# Nanobody mutations against ribonuclease VapC

The target is ribonuclease VapC from an Omnitrophica bacterium.

Target sequence: MSAIVIDASVAVKWFLPEIHAEAAGRVLKSRRKLLAPDLIWAEIGNTLWKKNLRREITLKESHEILQDFLRFPLHICSSKALLNTAWSLAIQHNISVYDSLYLALAIGSDCCLITADRKFYESLRGKAIGKKVVWVEDAK

Starting nanobody, numbered sequentially along the chain: QVQLVESGGGLVQPRGSLRLSCAASGFTSGILWTSWYRQAPGKEREMVSTINKHLTKGNYSDSVKGRFTISRDNAKNTVYLHMNSLKPEDTAVYYCNALLRYSSPWGQGTQVTVSS

Backbone model:
Amino acid sequence: MSAIVIDASVAVKWFLPEIHAEAAGRVLKSRRKLLAPDLIWAEIGNTLWKKNLRREITLKESHEILQDFLRFPLHICSSKALLNTAWSLAIQHNISVYDSLYLALAIGSDCCLITADRKFYESLRGKAIGKKVVWVEDAK
Amino acid sequence: QVQLVESGGGLVQPRGSLRLSCAASGFTSGILWTSWYRQAPGKEREMVSTINKHLTKGNYSDSVKGRFTISRDNAKNTVYLHMNSLKPEDTAVYYCNALLRYSSPWGQGTQVTVSS
């Protein structure tokens, strides 16, 4: 019934036991509908590619995780459908259009965006829109 | 949907070794990762080690790094915790936990006692 938006910083932790992975797991266990813009697929692919490049995971491991992720049941919203709102938010708050797509989805779905991206989270502190963004360790 | 059964606990002397097993049954293909936790009397349950179904390397709490090793046998749907150089402080009930979408089932636990 209730929904939340998650970004790639949270979703990647469901498959890689990194810092904050336990908090990201609590988000996964919730009965909430998990929303994301379709950009998330490219962001996850890029994250796995970088981790392989840095030799943190093998090529075989990265490929297997990518396949599991593509089968994962997220509720995806078209970036095209979000773009007008995202562009306006990017201009208004001086944030990337990429990050703004997640925020636009949270606003349009009247729910929170949960993130494990510290820089993004802190860049919105003190702004009214920042109330839509919840730090992953604070999500319940 | 997923059941976890721990085994392999027991009484051991300091500096001894044990291998714990966590056998999974049911919808095991949905498991994303399996973790070992422990709970000593009067203390909170704490994470010990975690392994993803695709990775060969596990992750460990600072208190067990270098002494414990997590591994898995996918053919048997079993995750192992190899405990070496055991200390009295390792005395606890050890639980395994699996992460799935919508659930995170626990086993019933296995007692490890390190006598001093």

All structures and binding effects here are computed predictions that only experiments could confirm.

## Trial 1: Asn59→Arg and Arg101→Asp

With Asn59→Arg in CDR2 and Arg101→Asp in CDR3, the nanobody is less likely to bind than the starting design, by the model. Its Asn59 lies against target Pro17 and hydrogen-bonds to that residue's backbone. Its Arg101 bonds to the backbone of target Leu28 and Arg32 and rests on Leu28 and Leu34. The variant has no reliable predicted placement. Aspartate cannot donate hydrogen bonds as arginine does, but either mutation could be responsible. The starting design remains the running best.

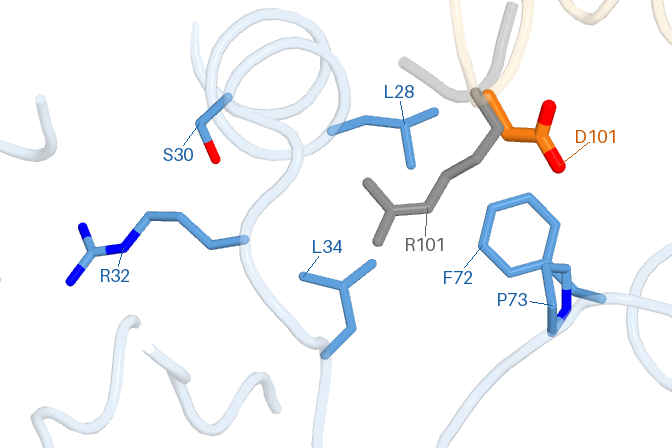
Arg101→Asp near target Leu28, Arg32 and Leu34, with the old side chain gray, the new one orange and target residues blue. Only one of the repeated predictions is pictured each time, with dashes for its possible hydrogen bonds; a bond that most other predictions lack is treated as absent in the text.

## Trial 2: His54→Arg

His54→Arg in CDR2 makes the nanobody far more likely to bind, by the model. The histidine hydrogen-bonds to Glu64 and Asp68 on an acidic target helix. Arginine still lies against Glu64 and Ile65 and forms a salt bridge with Asp68, despite coming near the target's positive Arg71. A long, positive side chain plausibly suits this patch.

Elsewhere, binder Leu55 gains contact with target Pro17, while binder Lys53 loses its own bridge to Asp68 and binder Asn59 loses its hydrogen bond. These trades do not fully explain so large a gain. Arg54 is carried forward.

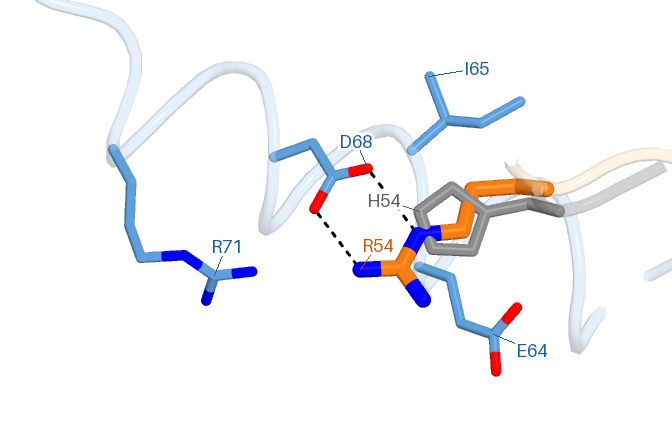
His54→Arg with target Glu64, Ile65, Asp68 and Arg71.

## Trial 3: Leu100→Thr

Leu100→Thr in CDR3 leaves the design far less likely to bind than the running best, by the model. The leucine only grazes target Leu28 and Lys29, yet the threonine variant cannot be placed with confidence. Direct contacts do not explain this; the leucine may help shape its own loop.

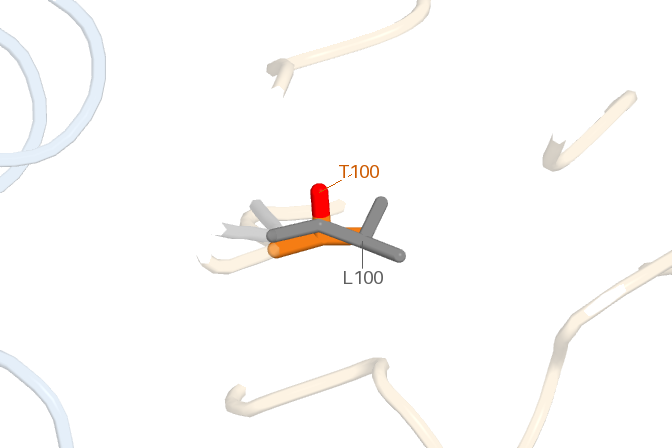
Leu100→Thr, with no target residue near enough to be drawn.

## Trial 4: Leu100→Arg

By the model, Leu100→Arg is also far less likely to bind. Like leucine, the arginine just brushes target Leu28 and Lys29, so the contacts again offer no explanation. Two quite different polar replacements are costly, which suggests an indirect role for the hydrophobic side chain. Leu100 stays.

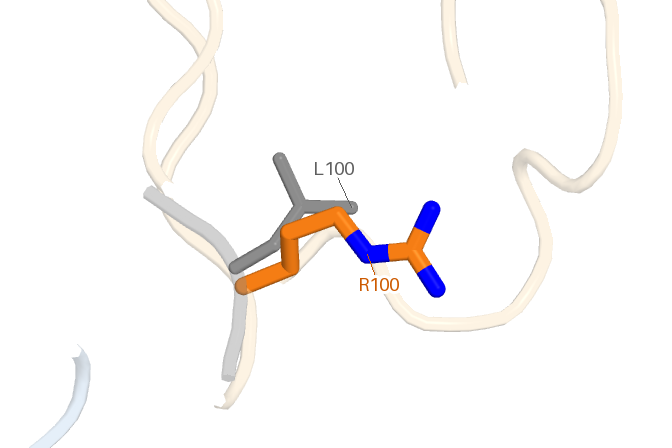
Leu100→Arg, with no target residue in drawing range.

## Trial 5: Trp33→Arg

With Trp33→Arg in CDR1, the design is more likely to bind, by the model. The tryptophan covers target Trp14, Ala21 and Gly25. Arginine keeps the Ala21 contact and adds hydrogen bonds to the backbone of target Lys13 and Ala21. A flexible donor that reaches both backbone sites appears to be worth more here than a broad ring. Arg33 joins the running best.

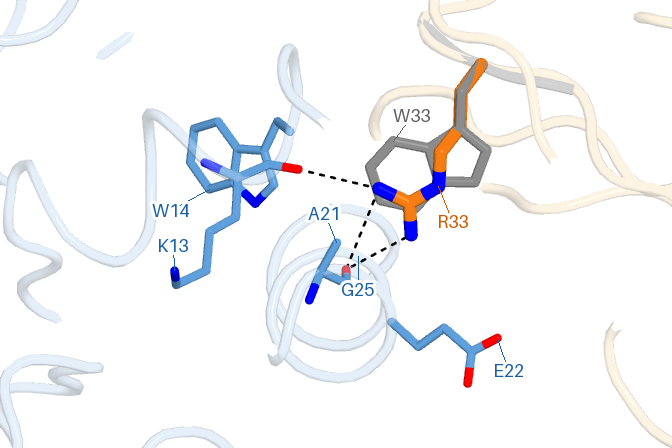
Trp33→Arg with target Lys13, Trp14, Ala21 and Gly25.

## Trial 6: Arg33→Asn

Arg33→Asn gives a variant that is far less likely to bind, by the model. Asparagine finds one hydrogen bond, to the backbone of target Trp14, but loses both of arginine's bonds and the packing against Ala21. Binder Asn52 also leaves target Leu16. New contacts from binder Leu55 to target Ile65 and binder Thr56 to target Glu61 do not compensate. Position 33 seems to need reach as well as polarity.

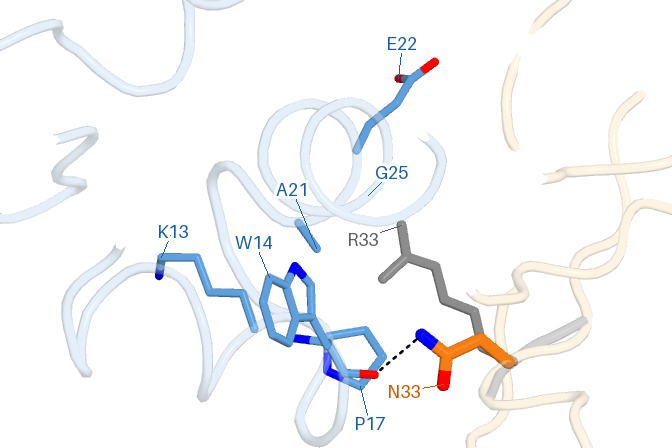
Arg33→Asn with target Lys13, Trp14 and Ala21.

## Trial 7: Leu99→Arg and Tyr102→Phe

Together, Leu99→Arg and Tyr102→Phe in CDR3 make the nanobody far less likely to bind, by the model. Binder Leu99 sits against Gly25 and Leu28 on a target helix. Binder Tyr102 leans on target Arg31 and shares a backbone-to-backbone hydrogen bond with Leu28. No dependable pose emerges for the variant. Putting a charge on a nonpolar surface is a plausible cause, but the loss of tyrosine's hydroxyl is not tested separately.

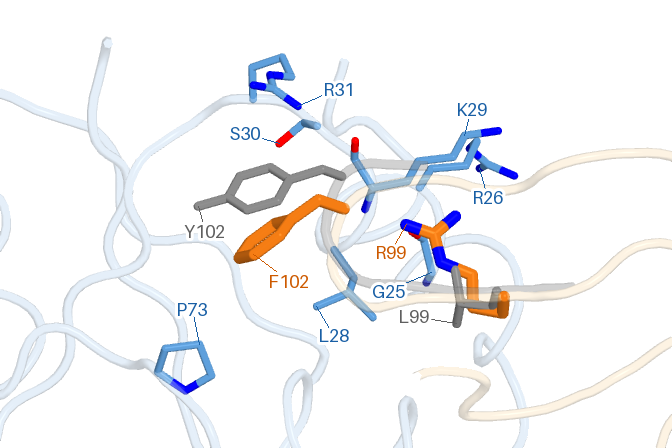
Leu99→Arg and Tyr102→Phe, laid onto the earlier design's pose, near target Gly25, Leu28 and Arg31.

## Trial 8: Asn52→Tyr and Thr56→Ser

The CDR2 pair Asn52→Tyr and Thr56→Ser is more likely to bind, by the model. Asparagine touches target Phe15 and Leu16, whereas tyrosine spreads across Trp14, Phe15, Leu16 and Pro17 and hydrogen-bonds to the Leu16 backbone. A ring with a polar tip suits this hydrophobic stretch, where a helix runs into a loop.

At binder position 56, threonine hardly meets target Glu61, while serine bonds to it through both backbone and side chain. Either mutation may contribute, and both are carried forward.

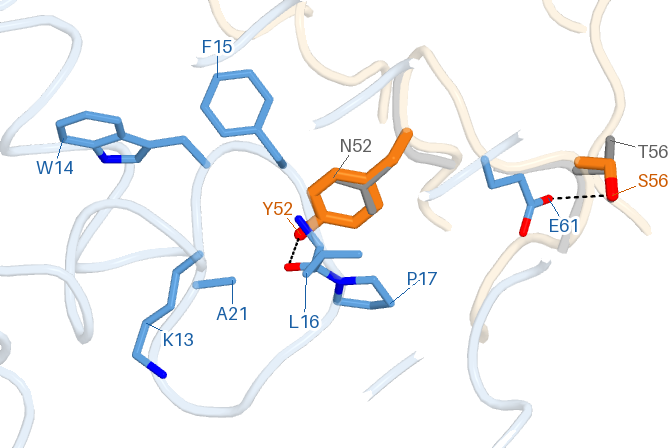
Asn52→Tyr and Thr56→Ser with target Trp14, Phe15, Leu16, Pro17 and Glu61.

## Trial 9: Arg54→Pro

After Arg54→Pro, the design is far less likely to bind than the running best, by the model. Proline retains contact with target Ile65 but loses Glu64 and the salt bridge to Asp68. Binder Arg33 also stops packing against target Ala21. The lost charge and reach probably matter, and proline may constrain CDR2 as well.

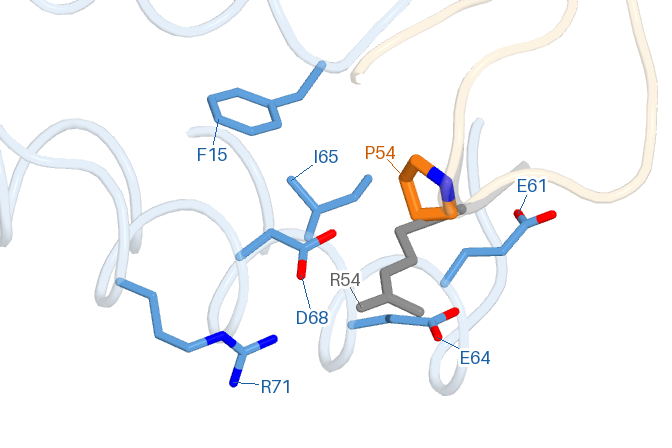
Arg54→Pro with target Glu64, Ile65 and Asp68.

## Trial 10: Arg54→Asp

The model finds Arg54→Asp far less likely to bind. Where arginine pairs with target Asp68, aspartate would bring a negative charge toward both that residue and Glu64. Repulsion is a reasonable inference, although the variant's placement is too uncertain to show it.

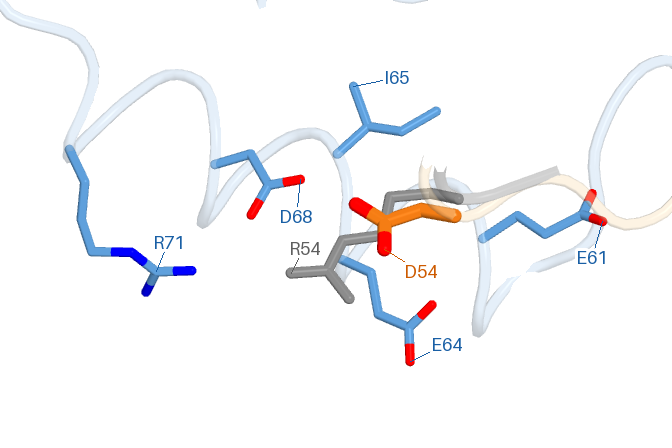
Arg54→Asp, laid onto the earlier design's pose, with target Glu61, Glu64, Asp68 and Arg71.

## Trial 11: Tyr52→Glu

Tyr52→Glu yields a nanobody that is far less likely to bind, by the model. Glutamate still touches target Phe15, Leu16 and Pro17, but loses Trp14 and the bond to the Leu16 backbone. Binder Arg33 takes up a bond to that backbone and lets go of target Ala21. A carboxylate is probably a poor fit for this nonpolar patch, and it seems to disturb the nearby arginine.

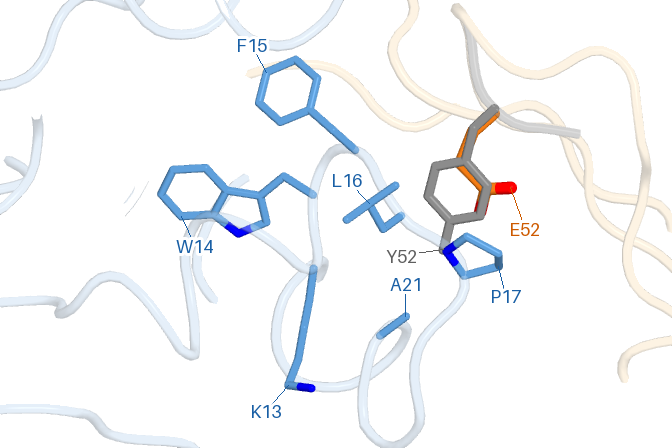
Tyr52→Glu with target Trp14, Phe15, Leu16, Pro17 and Ala21.

## Trial 12: Tyr52→Ser

With Tyr52→Ser, too, the design is far less likely to bind, by the model. Serine hydrogen-bonds to the backbone of target Phe15 but provides none of tyrosine's packing from Trp14 to Pro17. A hydroxyl alone appears insufficient. Because Ser56 is still present, this also supports a contribution from Tyr52 itself in the running best.

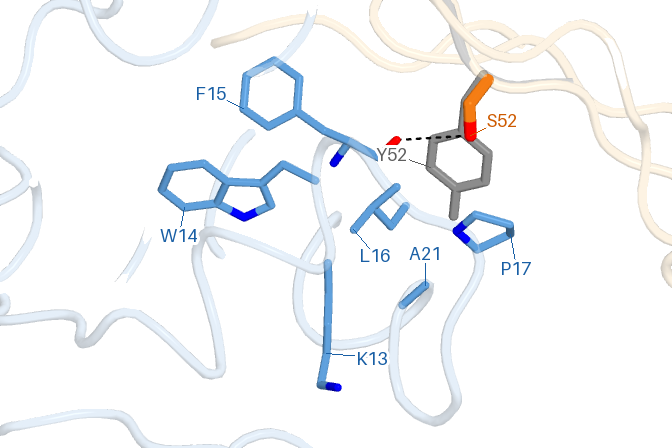
Tyr52→Ser with target Trp14, Phe15, Leu16 and Pro17.

## Trial 13: Leu32→Ser and Arg54→Gly

Combining Leu32→Ser in CDR1 with Arg54→Gly makes the design far less likely to bind, by the model. Serine keeps leucine's contact with target Phe15 and adds a bond to the Trp14 backbone. Glycine only skims the acidic helix. Binder Lys53 takes over the salt bridge to target Asp68, also coming close to Arg71, without rescuing the design. Losing Arg54 fits the earlier trials, but the serine's share is unknown.

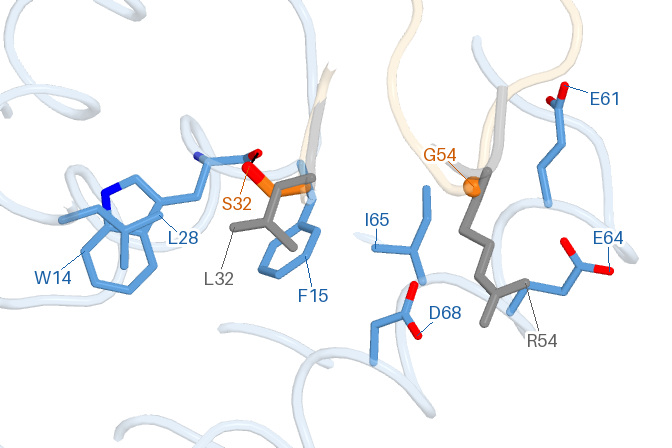
Leu32→Ser and Arg54→Gly with target Trp14, Phe15, Glu64, Ile65 and Asp68.

## Trial 14: Arg101→Pro

By the model, Arg101→Pro is less likely to bind. In the running best, this arginine hydrogen-bonds to the backbone of target Leu28, Ser30 and Arg32 and lies against Leu28, Leu34 and Phe72. Proline, which has no hydrogen to donate, keeps only Phe72.

Binder Tyr102 gains contact with target Pro73 but loses its backbone bond to Leu28, and binder Ser56 loses both bonds to target Glu61. These wider changes suggest that Arg101 helps hold the whole nanobody in position.

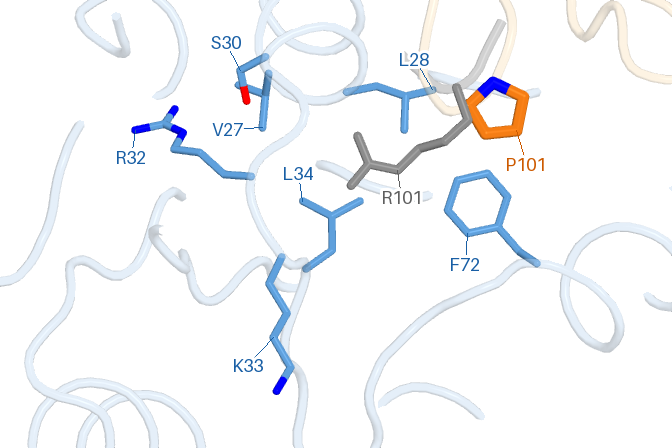
Arg101→Pro with target Leu28, Ser30, Arg32, Leu34 and Phe72.

## Trial 15: Ser103→Tyr

Ser103→Tyr in CDR3 is about as likely to bind as the running best, by the model. Both side chains make only glancing contact with target Lys29, so the ring appears to find no useful surface. Ser103 is retained.

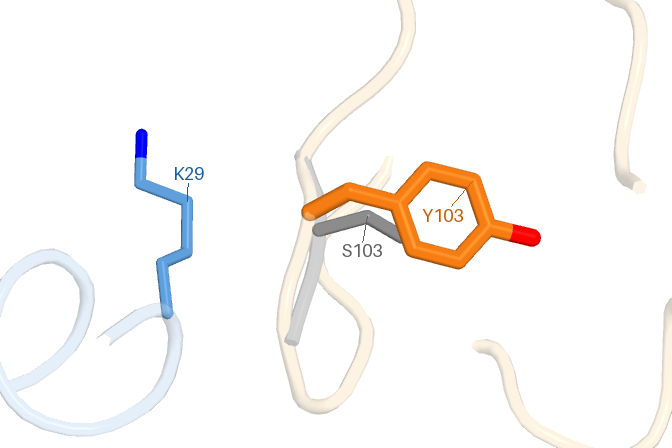
Ser103→Tyr beside target Lys29.

## Trial 16: Arg33→Met and Arg54→Tyr

The variant carrying Arg33→Met and Arg54→Tyr is less likely to bind, by the model. Methionine is long but cannot reproduce arginine's bonds to target Lys13 and Ala21, and it makes no lasting contact. Tyr54 fits against target Phe15, Glu64, Ile65 and Asp68 and hydrogen-bonds to Asp68, while binder Lys53 supplies the salt bridge. Binder Tyr52 loses its bond to target Leu16. The idle methionine may explain the decline, but neither mutation is isolated.

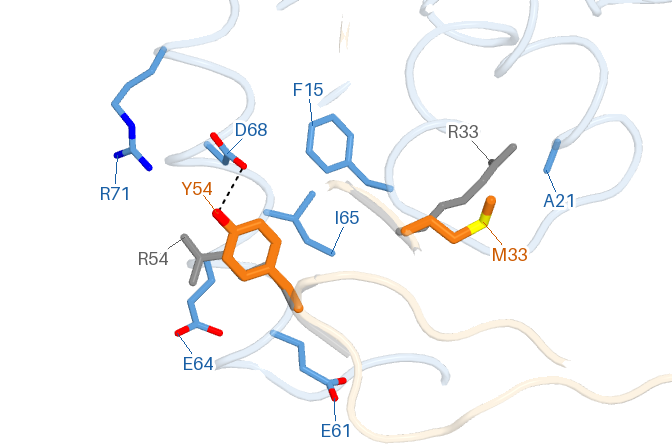
Arg33→Met and Arg54→Tyr with target Phe15, Ala21, Glu64, Ile65 and Asp68.

## Trial 17: Leu32→Asn and Tyr52→Ala

Leu32→Asn with Tyr52→Ala leaves the nanobody less likely to bind, by the model. Asn32 trades leucine's contact with target Phe15 for one with Leu28 and a bond to the Trp14 backbone. Ala52 scarcely reaches Phe15. Binder Ser103 gains a backbone bond with target Lys29, while binder Ser56 loses its side-chain bond to target Glu61. Removing the ring is again a likely cost, though the contacts do not establish why the drop is milder than with serine or glutamate at position 52.

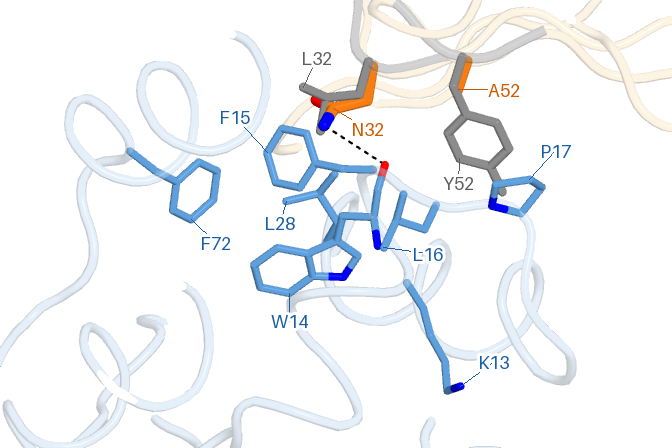
Leu32→Asn and Tyr52→Ala with target Trp14, Phe15, Leu16 and Leu28.

## The final design

The overall best is the design from trial 8, carrying Trp33→Arg, Asn52→Tyr, His54→Arg and Thr56→Ser. By the model, it is far more likely to bind than the starting nanobody, and its interface is predicted with confidence.

Final sequence: QVQLVESGGGLVQPRGSLRLSCAASGFTSGILRTSWYRQAPGKEREMVSTIYKRLSKGNYSDSVKGRFTISRDNAKNTVYLHMNSLKPEDTAVYYCNALLRYSSPWGQGTQVTVSS

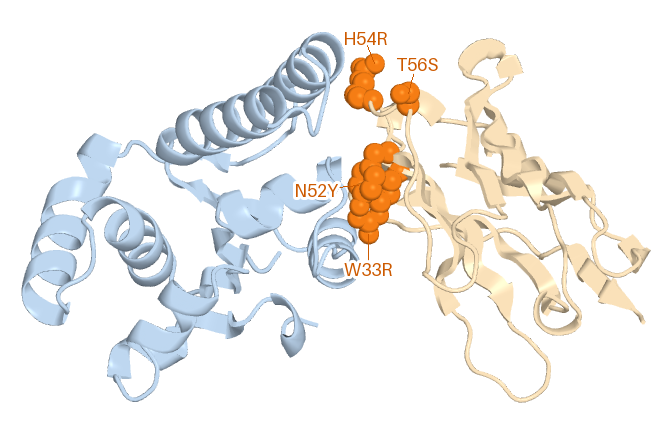
The final complex, with the target pale blue, the nanobody pale orange and the side chains that differ from the start as orange spheres.

## What this target wants from a binder

On the acidic target helix, the predictions favor a long, positive side chain at binder position 54, with arginine pairing with Asp68 and lying along Glu64 and Ile65. Binder Ser56 bonds to target Glu61, although its benefit is not isolated.

Around target Trp14 to Pro17, they favor an aromatic ring with a hydrogen-bonding tip, supplied by binder Tyr52 and supported by Leu32 and Leu55. Nearby, binder position 33 does best with a long donor, arginine, reaching the backbone of target Lys13 and Ala21. Framework Tyr37 adds a bond to target Glu22.

In CDR3, they favor keeping Arg101 for the target backbone at Leu28, Ser30 and Arg32, and Leu100 despite its slight contact. Binder Leu99 and Tyr102 are best kept too, though they are only tested together. Position 103 tolerates tyrosine without gain.

The predictions argue against acidic residues at binder positions 52 and 54, proline at 54 or 101, short side chains at 33, 52 or 54, and threonine or arginine at 100.